The antibody Fv studied here covers a patch on a DUF3558 domain-containing protein from Amycolatopsis. The patch consists of a short helix near the target's N-terminus, the loops on either side of it, and neighbouring parts of a strand and a C-terminal helix.

Target sequence: MDPCSLLDPADRSTAGLNVLGVAKEINGARACDWTVPATFGVTITVDERNGLADLEVARKTATKTKVGGRDALKVADKKAADGTCAVLLGMGEKASVQIDVSNTNFTDTPLACERAVTVAGLAEPKLP

Starting Fv: VH: EVQLVESGGGLVQPGGSLRLSCAASGFSILGYAIHWVRQAPGKGLEWVAAISAIMGVTYYADSVKGRFTISADTSKNTAYLQMNSLRAEDTAVYYCSRESSDEGFAVWGQGTLVTVSS VL: DIQMTQSPSSLSASVGDRVTITCRASQDIYKYVAWYQQKPGKAPKLLIYSASNLYSGVPSRFSGSRSGTDFTLTISSLQPEDFATYYCQQYNVYPYTFGQGTKVEIK

Co-folded model of the target and the binder:
Amino acid sequence: MDPCSLLDPADRSTAGLNVLGVAKEINGARACDWTVPATFGVTITVDERNGLADLEVARKTATKTKVGGRDALKVADKKAADGTCAVLLGMGEKASVQIDVSNTNFTDTPLACERAVTVAGLAEPKLP
Amino acid sequence: EVQLVESGGGLVQPGGSLRLSCAASGFSILGYAIHWVRQAPGKGLEWVAAISAIMGVTYYADSVKGRFTISADTSKNTAYLQMNSLRAEDTAVYYCSRESSDEGFAVWGQGTLVTVSS
Amino acid sequence: DIQMTQSPSSLSASVGDRVTITCRASQDIYKYVAWYQQKPGKAPKLLIYSASNLYSGVPSRFSGSRSGTDFTLTISSLQPEDFATYYCQQYNVYPYTFGQGTKVEIK
């Protein structure tokens, strides 16, 4: 699955990400990165080897939630308050998609989470 | 019914300012990118600006950067185009449009005419 | 910026003719091309999106195709109501850009 294809042009426009995504590989998983200069960045990673249960490292910073009808985790380190937030979407028991948002000013973690949830909502309908 | 209605066009002198409005109904502008597209008399279409209200991000064509500001008021479900330092080449019909799914511009307003003339 | 080079700039055709209009993108834009019809004094109307998908309510005589960065709008049997100007547009990335238009005149 190509992570850069999870947001079509309308999704990118809604998300303020109407720049070209940069394909990359993170720890053997395919990813796509969008950078809005001086504002924020988004990375979508498709992990075909690890489901939500395999990602237990996030439990103390994680909140269970739903995106669409899909099981999800919202992950932020509230103590670090570093302007980053992730949303993890399940793809069955053995795969997941991770949306990472990082604000360039390294502040406003609540905003980073709102941005992450928004992007996750745009990507989720594309998942099996 | 999904609709966009532009207003605020008129005659203005070079160097002047004008604010256009794009009132939306049948959907929330918070969920979509809103665009301005213009067409000079007898000419083709030119994309001008876009806003993502939910993400707080704006984009502009080079021809208007620094002079035009796109904004949104989600409580009024309305987007705006503030046009400053107007020039004769800004004379056009201004349309607002909504981008939907992968469909490009399926929803257009009727247009509002801006004339920049001495 | 991505240039959309549209041709021809104008054409004359008879009712029933097959009409073909082309656009070339200056770089890869995948399938994200739309085609619009515009009549004098009216806003553009969407005909085709994603290079080949017919928009709802558009007559089936309109079709679109893609070969690499070359895109084509075809009207299989021109009708009197098809007298208009047609524009292609890329919507892959900002700035969105339009072709210069093709004016279709009925003989």

Residues are numbered sequentially along each chain, not by an antibody numbering scheme. The short helix runs from target Pro9 to Ala15, preceded by Asp8 and followed by a loop bearing Gly16, Asn18 and Leu20. Phe40 lies in the strand, and Arg115 and Thr118 in the C-terminal helix.

Nothing here is measured: the structures are predicted, and every effect on binding is a computational judgement of the modelled interface. Each mutant is made from, and compared with, the best design so far, called the reference.

## Light-chain Y32R

Light-chain Tyr32, in CDR-L1, rests against target Pro9. Replacing it with arginine is predicted to weaken binding greatly, and the mutation is dropped. The mutant cannot be placed on the target with confidence. Aromatic rings stack well on proline, and a flexible, charged side chain is probably a poor substitute.

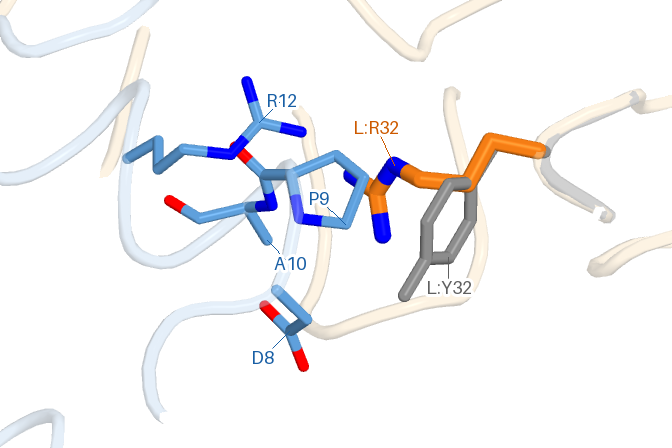
Light-chain Y32R, laid onto the earlier design's pose near target Asp8, Pro9, Ala10 and Arg12, with the old side chain gray, the new one orange and target residues blue. Each close-up shows one of several predicted models, with close polar atoms joined by dashes; the discussion ignores those that don't recur across predictions.

## Heavy-chain Y59S

In CDR-H2, heavy-chain Tyr59 lies against target Gly16 and hydrogen-bonds to its backbone. The Y59S mutant ranks higher and becomes the reference. Ser59 has no stable contact with the target, but the backbone of heavy-chain Gly31 gains a hydrogen bond to target Thr14. Removing the bulky ring may let the heavy chain settle more comfortably on the helix.

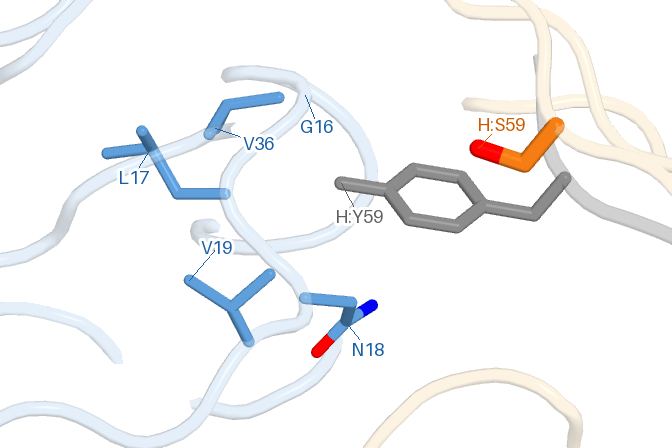
Heavy-chain Y59S beside target Gly16, Asn18 and Val36.

## Heavy-chain S101R

Heavy-chain Ser101, in CDR-H3, hydrogen-bonds to target Asp8 and, backbone to backbone, to Ala10. S101R is predicted to boost binding and is carried forward. The arginine forms a salt bridge with target Asp11, and its length and positive charge plausibly suit this acidic end of the helix.

The rest of the interface shifts too. Heavy-chain Ser59 gains a hydrogen bond to target Asn18, while heavy-chain Asp102 sits close to the like-charged target Asp8. The new Gly31 hydrogen bond disappears, as do the contact of light-chain Val93 with target Val19 and the backbone bond of light-chain Tyr94 with target Asn18.

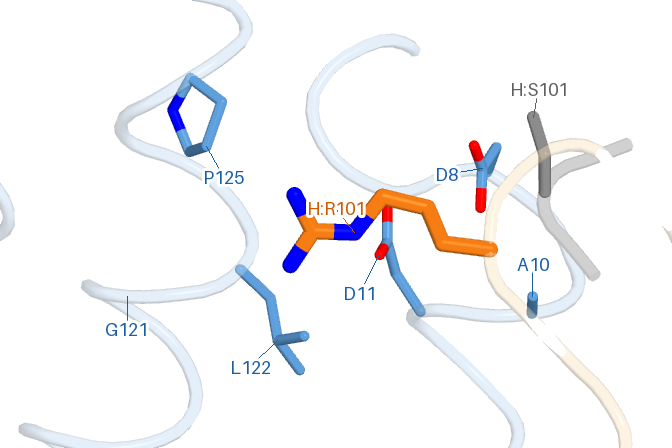
Heavy-chain S101R with target Asp8, Ala10, Asp11 and Leu122.

## Heavy-chain S100A

S100A removes the hydroxyl of heavy-chain Ser100, which only grazes target Ala10. The mutant ranks lower and is set aside. Alanine makes the same marginal contact, but neighbouring Arg101 loses its salt bridge to target Asp11, and Asp102 is no longer close to target Asp8. Any cost is probably indirect, arising from the conformation of CDR-H3.

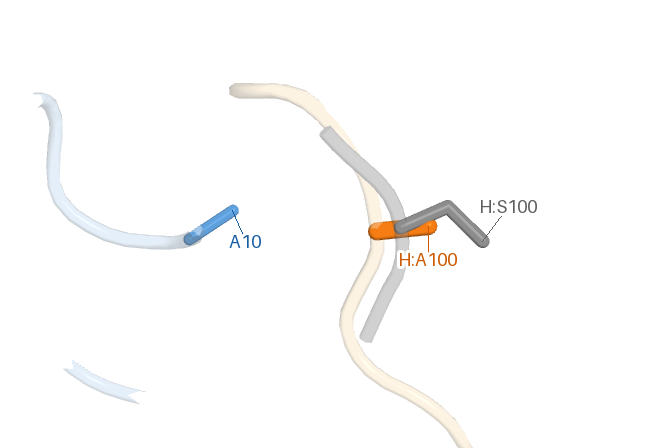
Heavy-chain S100A next to target Ala10.

## Heavy-chain V57I

Heavy-chain Val57 of CDR-H2 sits against target Gly16, and V57I lengthens it by one carbon. This is predicted to diminish binding, so valine stays. Isoleucine keeps the Gly16 contact and reaches target Phe40, and new contacts appear elsewhere with target Ala10, Thr14 and Val19. However, heavy-chain Met55 loses its backbone hydrogen bond to target Arg115, and Arg101 loses its salt bridge. The added bulk may shift the heavy chain enough to trade these polar interactions for less useful contacts.

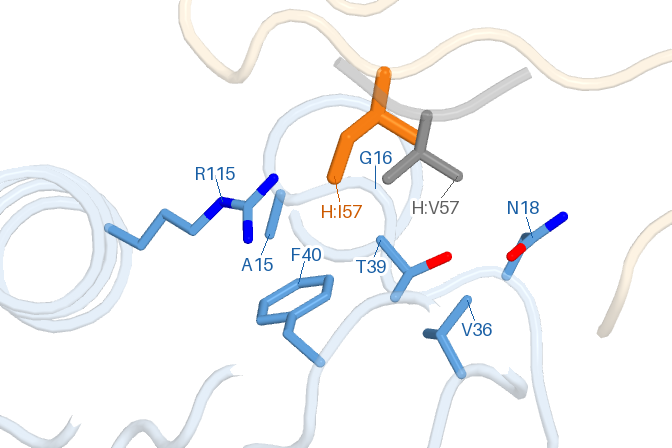
Heavy-chain V57I among target Ala15, Gly16, Phe40 and Arg115.

## Heavy-chain I54F

In the same loop, heavy-chain Ile54 leans on target Thr118. With phenylalanine in its place the mutant ranks far lower, and the reference is unchanged. Phe54 still touches Thr118, so the contacts do not explain the drop. A rigid ring may simply fit this helix surface less well than a compact aliphatic group.

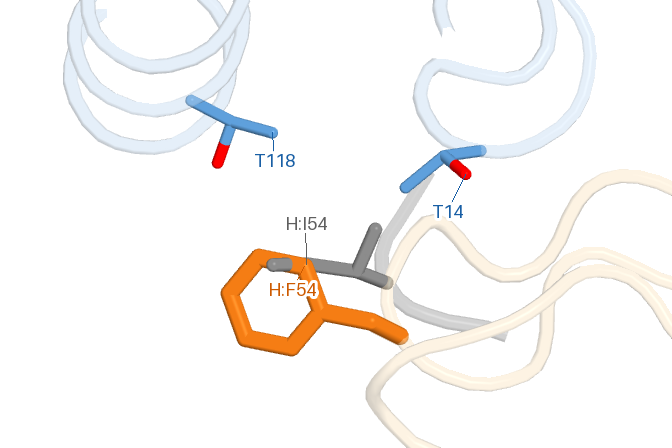
Heavy-chain I54F with target Thr14 and Thr118.

## Light-chain Y94E

Light-chain Tyr94, in CDR-L3, hydrogen-bonds to target Ser13 and lies against Asn18. Y94E is predicted to weaken binding severely and is discarded. No reliable binding pose emerges. Glutamate lacks the ring and the reach of tyrosine, and it probably brings a charge into a site that offers no compensating partner.

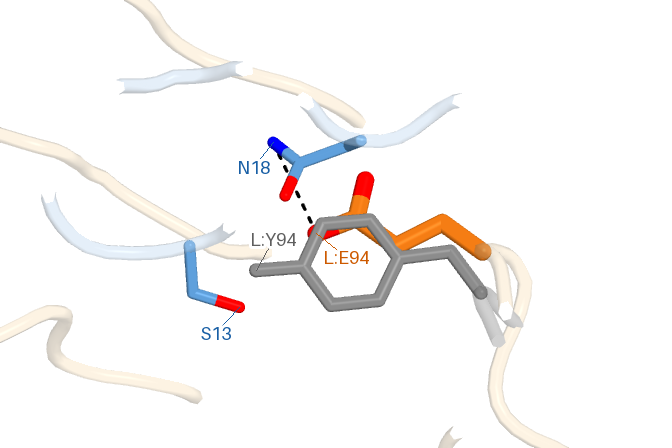
Light-chain Y94E near target Ser13 and Asn18.

## Light-chain Y32N

Y32N puts a small, neutral amide in place of the light-chain tyrosine that covers target Pro9. The mutant ranks far below the reference and is not kept. Asn32 still touches the proline, though with much less surface to offer. Since arginine and asparagine both fare badly, the loss of the aromatic ring is a likelier explanation than charge alone.

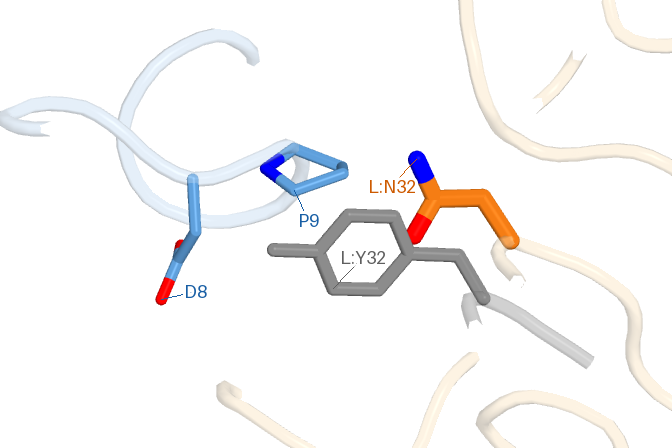
Light-chain Y32N beside target Asp8 and Pro9.

## Heavy-chain E99W

Heavy-chain Glu99, in CDR-H3, contacts target Ala10 and hydrogen-bonds to Ser13. Substituting tryptophan is predicted to diminish binding sharply, and glutamate is retained. The mutant's position on the target is uncertain. The large indole probably crowds the helix, and it cannot accept the serine's hydrogen bond as a carboxylate does.

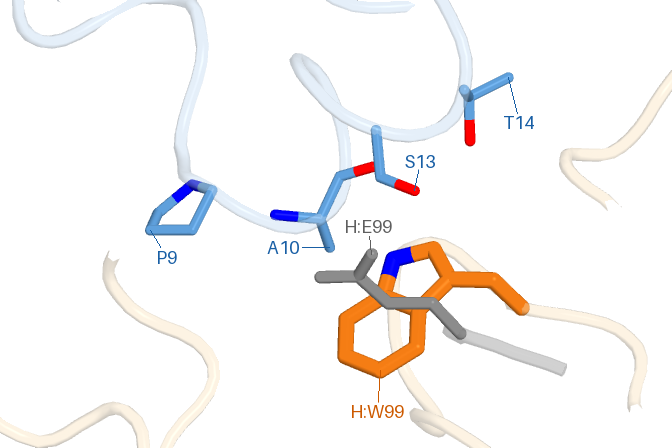
Heavy-chain E99W with target Pro9, Ala10, Ser13 and Thr14.

## Light-chain V93R

Light-chain Val93 makes a hydrophobic contact from CDR-L3 to target Leu20. The V93R mutant ranks far lower and goes no further. Arginine touches both Val19 and Leu20, and light-chain Tyr94 and Tyr96 gain hydrogen bonds to target Asn18, while heavy-chain Ser59 loses its own. These changes hardly account for so large a drop, although a charge against two nonpolar side chains may be costly.

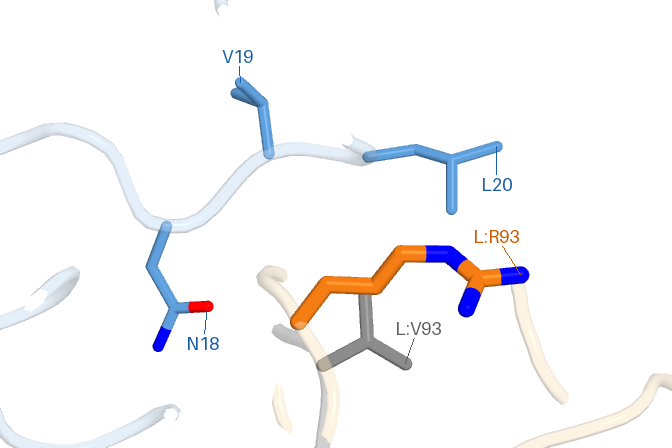
Light-chain V93R against target Asn18, Val19 and Leu20.

## Light-chain Y96V

Light-chain Tyr96, also in CDR-L3, hydrogen-bonds to target Ser13. Y96V is predicted to strengthen binding, and this mutant becomes the reference. Valine has no persistent contact with the target, but heavy-chain Glu99 gains a hydrogen bond to the backbone of target Ala10. Ser13 still has heavy-chain Glu99 and light-chain Tyr94 as partners, so the freed space may be worth more than the lost bond.

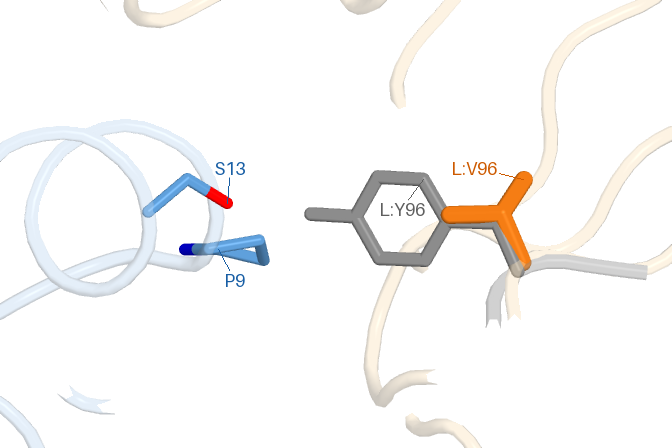
Light-chain Y96V with target Pro9 and Ser13.

## Heavy-chain D102H

Heavy-chain Asp102 lies near target Asp8, a pairing of like charges that D102H removes. The mutant ranks lower, and aspartate stays. Histidine hydrogen-bonds to Asp8 and touches target Lys126, but heavy-chain Arg101 loses a hydrogen bond that, in the current reference, it makes to the backbone of target Leu122. Disturbing the arginine may cost more than relieving the repulsion gains.

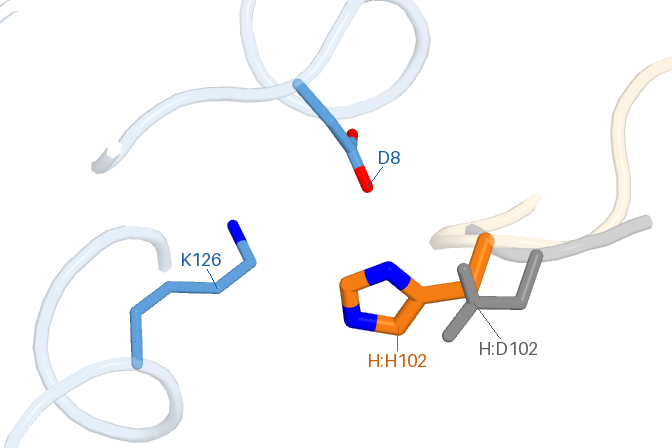
Heavy-chain D102H with target Asp8 and Lys126.

## Heavy-chain S100A in the Y96V background

Heavy-chain Ser100, still only brushing target Ala10, is again changed to alanine. Predicted binding is essentially unchanged, and the mutation is not adopted. The slight Ala10 contact persists, and this time the Arg101 salt bridge survives. The earlier penalty therefore seems to depend on the surrounding design more than on the hydroxyl itself.

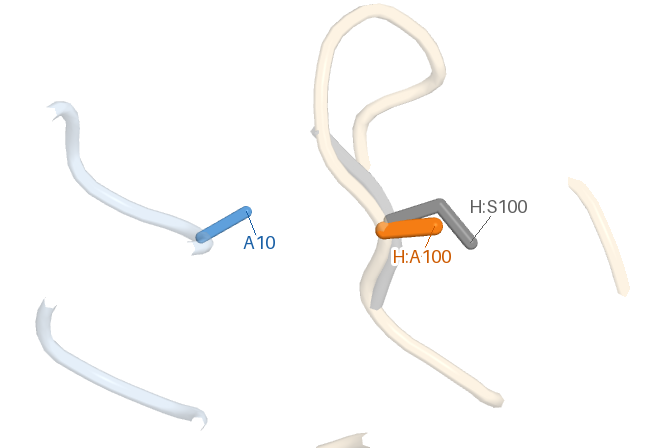
Heavy-chain S100A in the Y96V background, beside target Ala10.

## Heavy-chain G31K

Heavy-chain Gly31, in CDR-H1, makes only glancing contact with target Thr14. G31K is predicted to weaken binding, so the reference stands. Lysine is just as peripheral, and the contacts offer no explanation. The loop may prefer the backbone freedom of glycine.

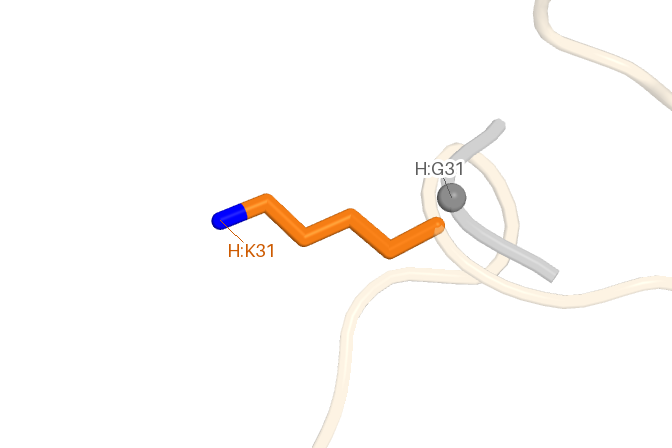
Heavy-chain G31K, with no target residue close enough to be drawn.

## The final design and the target's preferences

The best design combines heavy-chain Y59S/S101R with light-chain Y96V. It ranks far higher than the starting Fv, and its interface is predicted with confidence.

Final Fv: VH: EVQLVESGGGLVQPGGSLRLSCAASGFSILGYAIHWVRQAPGKGLEWVAAISAIMGVTSYADSVKGRFTISADTSKNTAYLQMNSLRAEDTAVYYCSRESRDEGFAVWGQGTLVTVSS VL: DIQMTQSPSSLSASVGDRVTITCRASQDIYKYVAWYQQKPGKAPKLLIYSASNLYSGVPSRFSGSRSGTDFTLTISSLQPEDFATYYCQQYNVYPVTFGQGTKVEIK

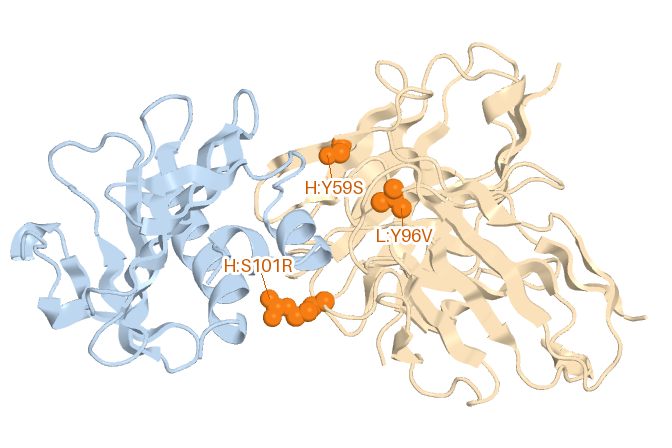
The final complex, with the target pale blue, the binder pale orange and the side chains that differ from the start shown as orange spheres.

The predictions favor a binder built around the target's short helix. They call for an aromatic ring at light-chain 32 over target Pro9, with glutamate at heavy-chain 99 and tyrosine at light-chain 94 bonding to target Ser13. Arginine at heavy-chain 101 adds a salt bridge to target Asp11 and a bond to the Leu122 backbone. Compact aliphatic residues are preferred at heavy-chain 54 and 57 and light-chain 93, facing target Thr118, Gly16 and Leu20 respectively. Heavy-chain Met55, against target Ala15, Phe40, Arg115 and Thr118, and light-chain Tyr91 and Asn92, against Pro9 and Arg12, also carry the interface but remain untested.

Smaller side chains are favored over tyrosine at heavy-chain 59 and light-chain 96, even at the price of a direct hydrogen bond. The changes to avoid are added bulk at heavy-chain 31, 54, 57 and 99, charge at light-chain 32, 93 and 94, and alterations that dislodge heavy-chain Arg101, even when they bring new contacts of their own.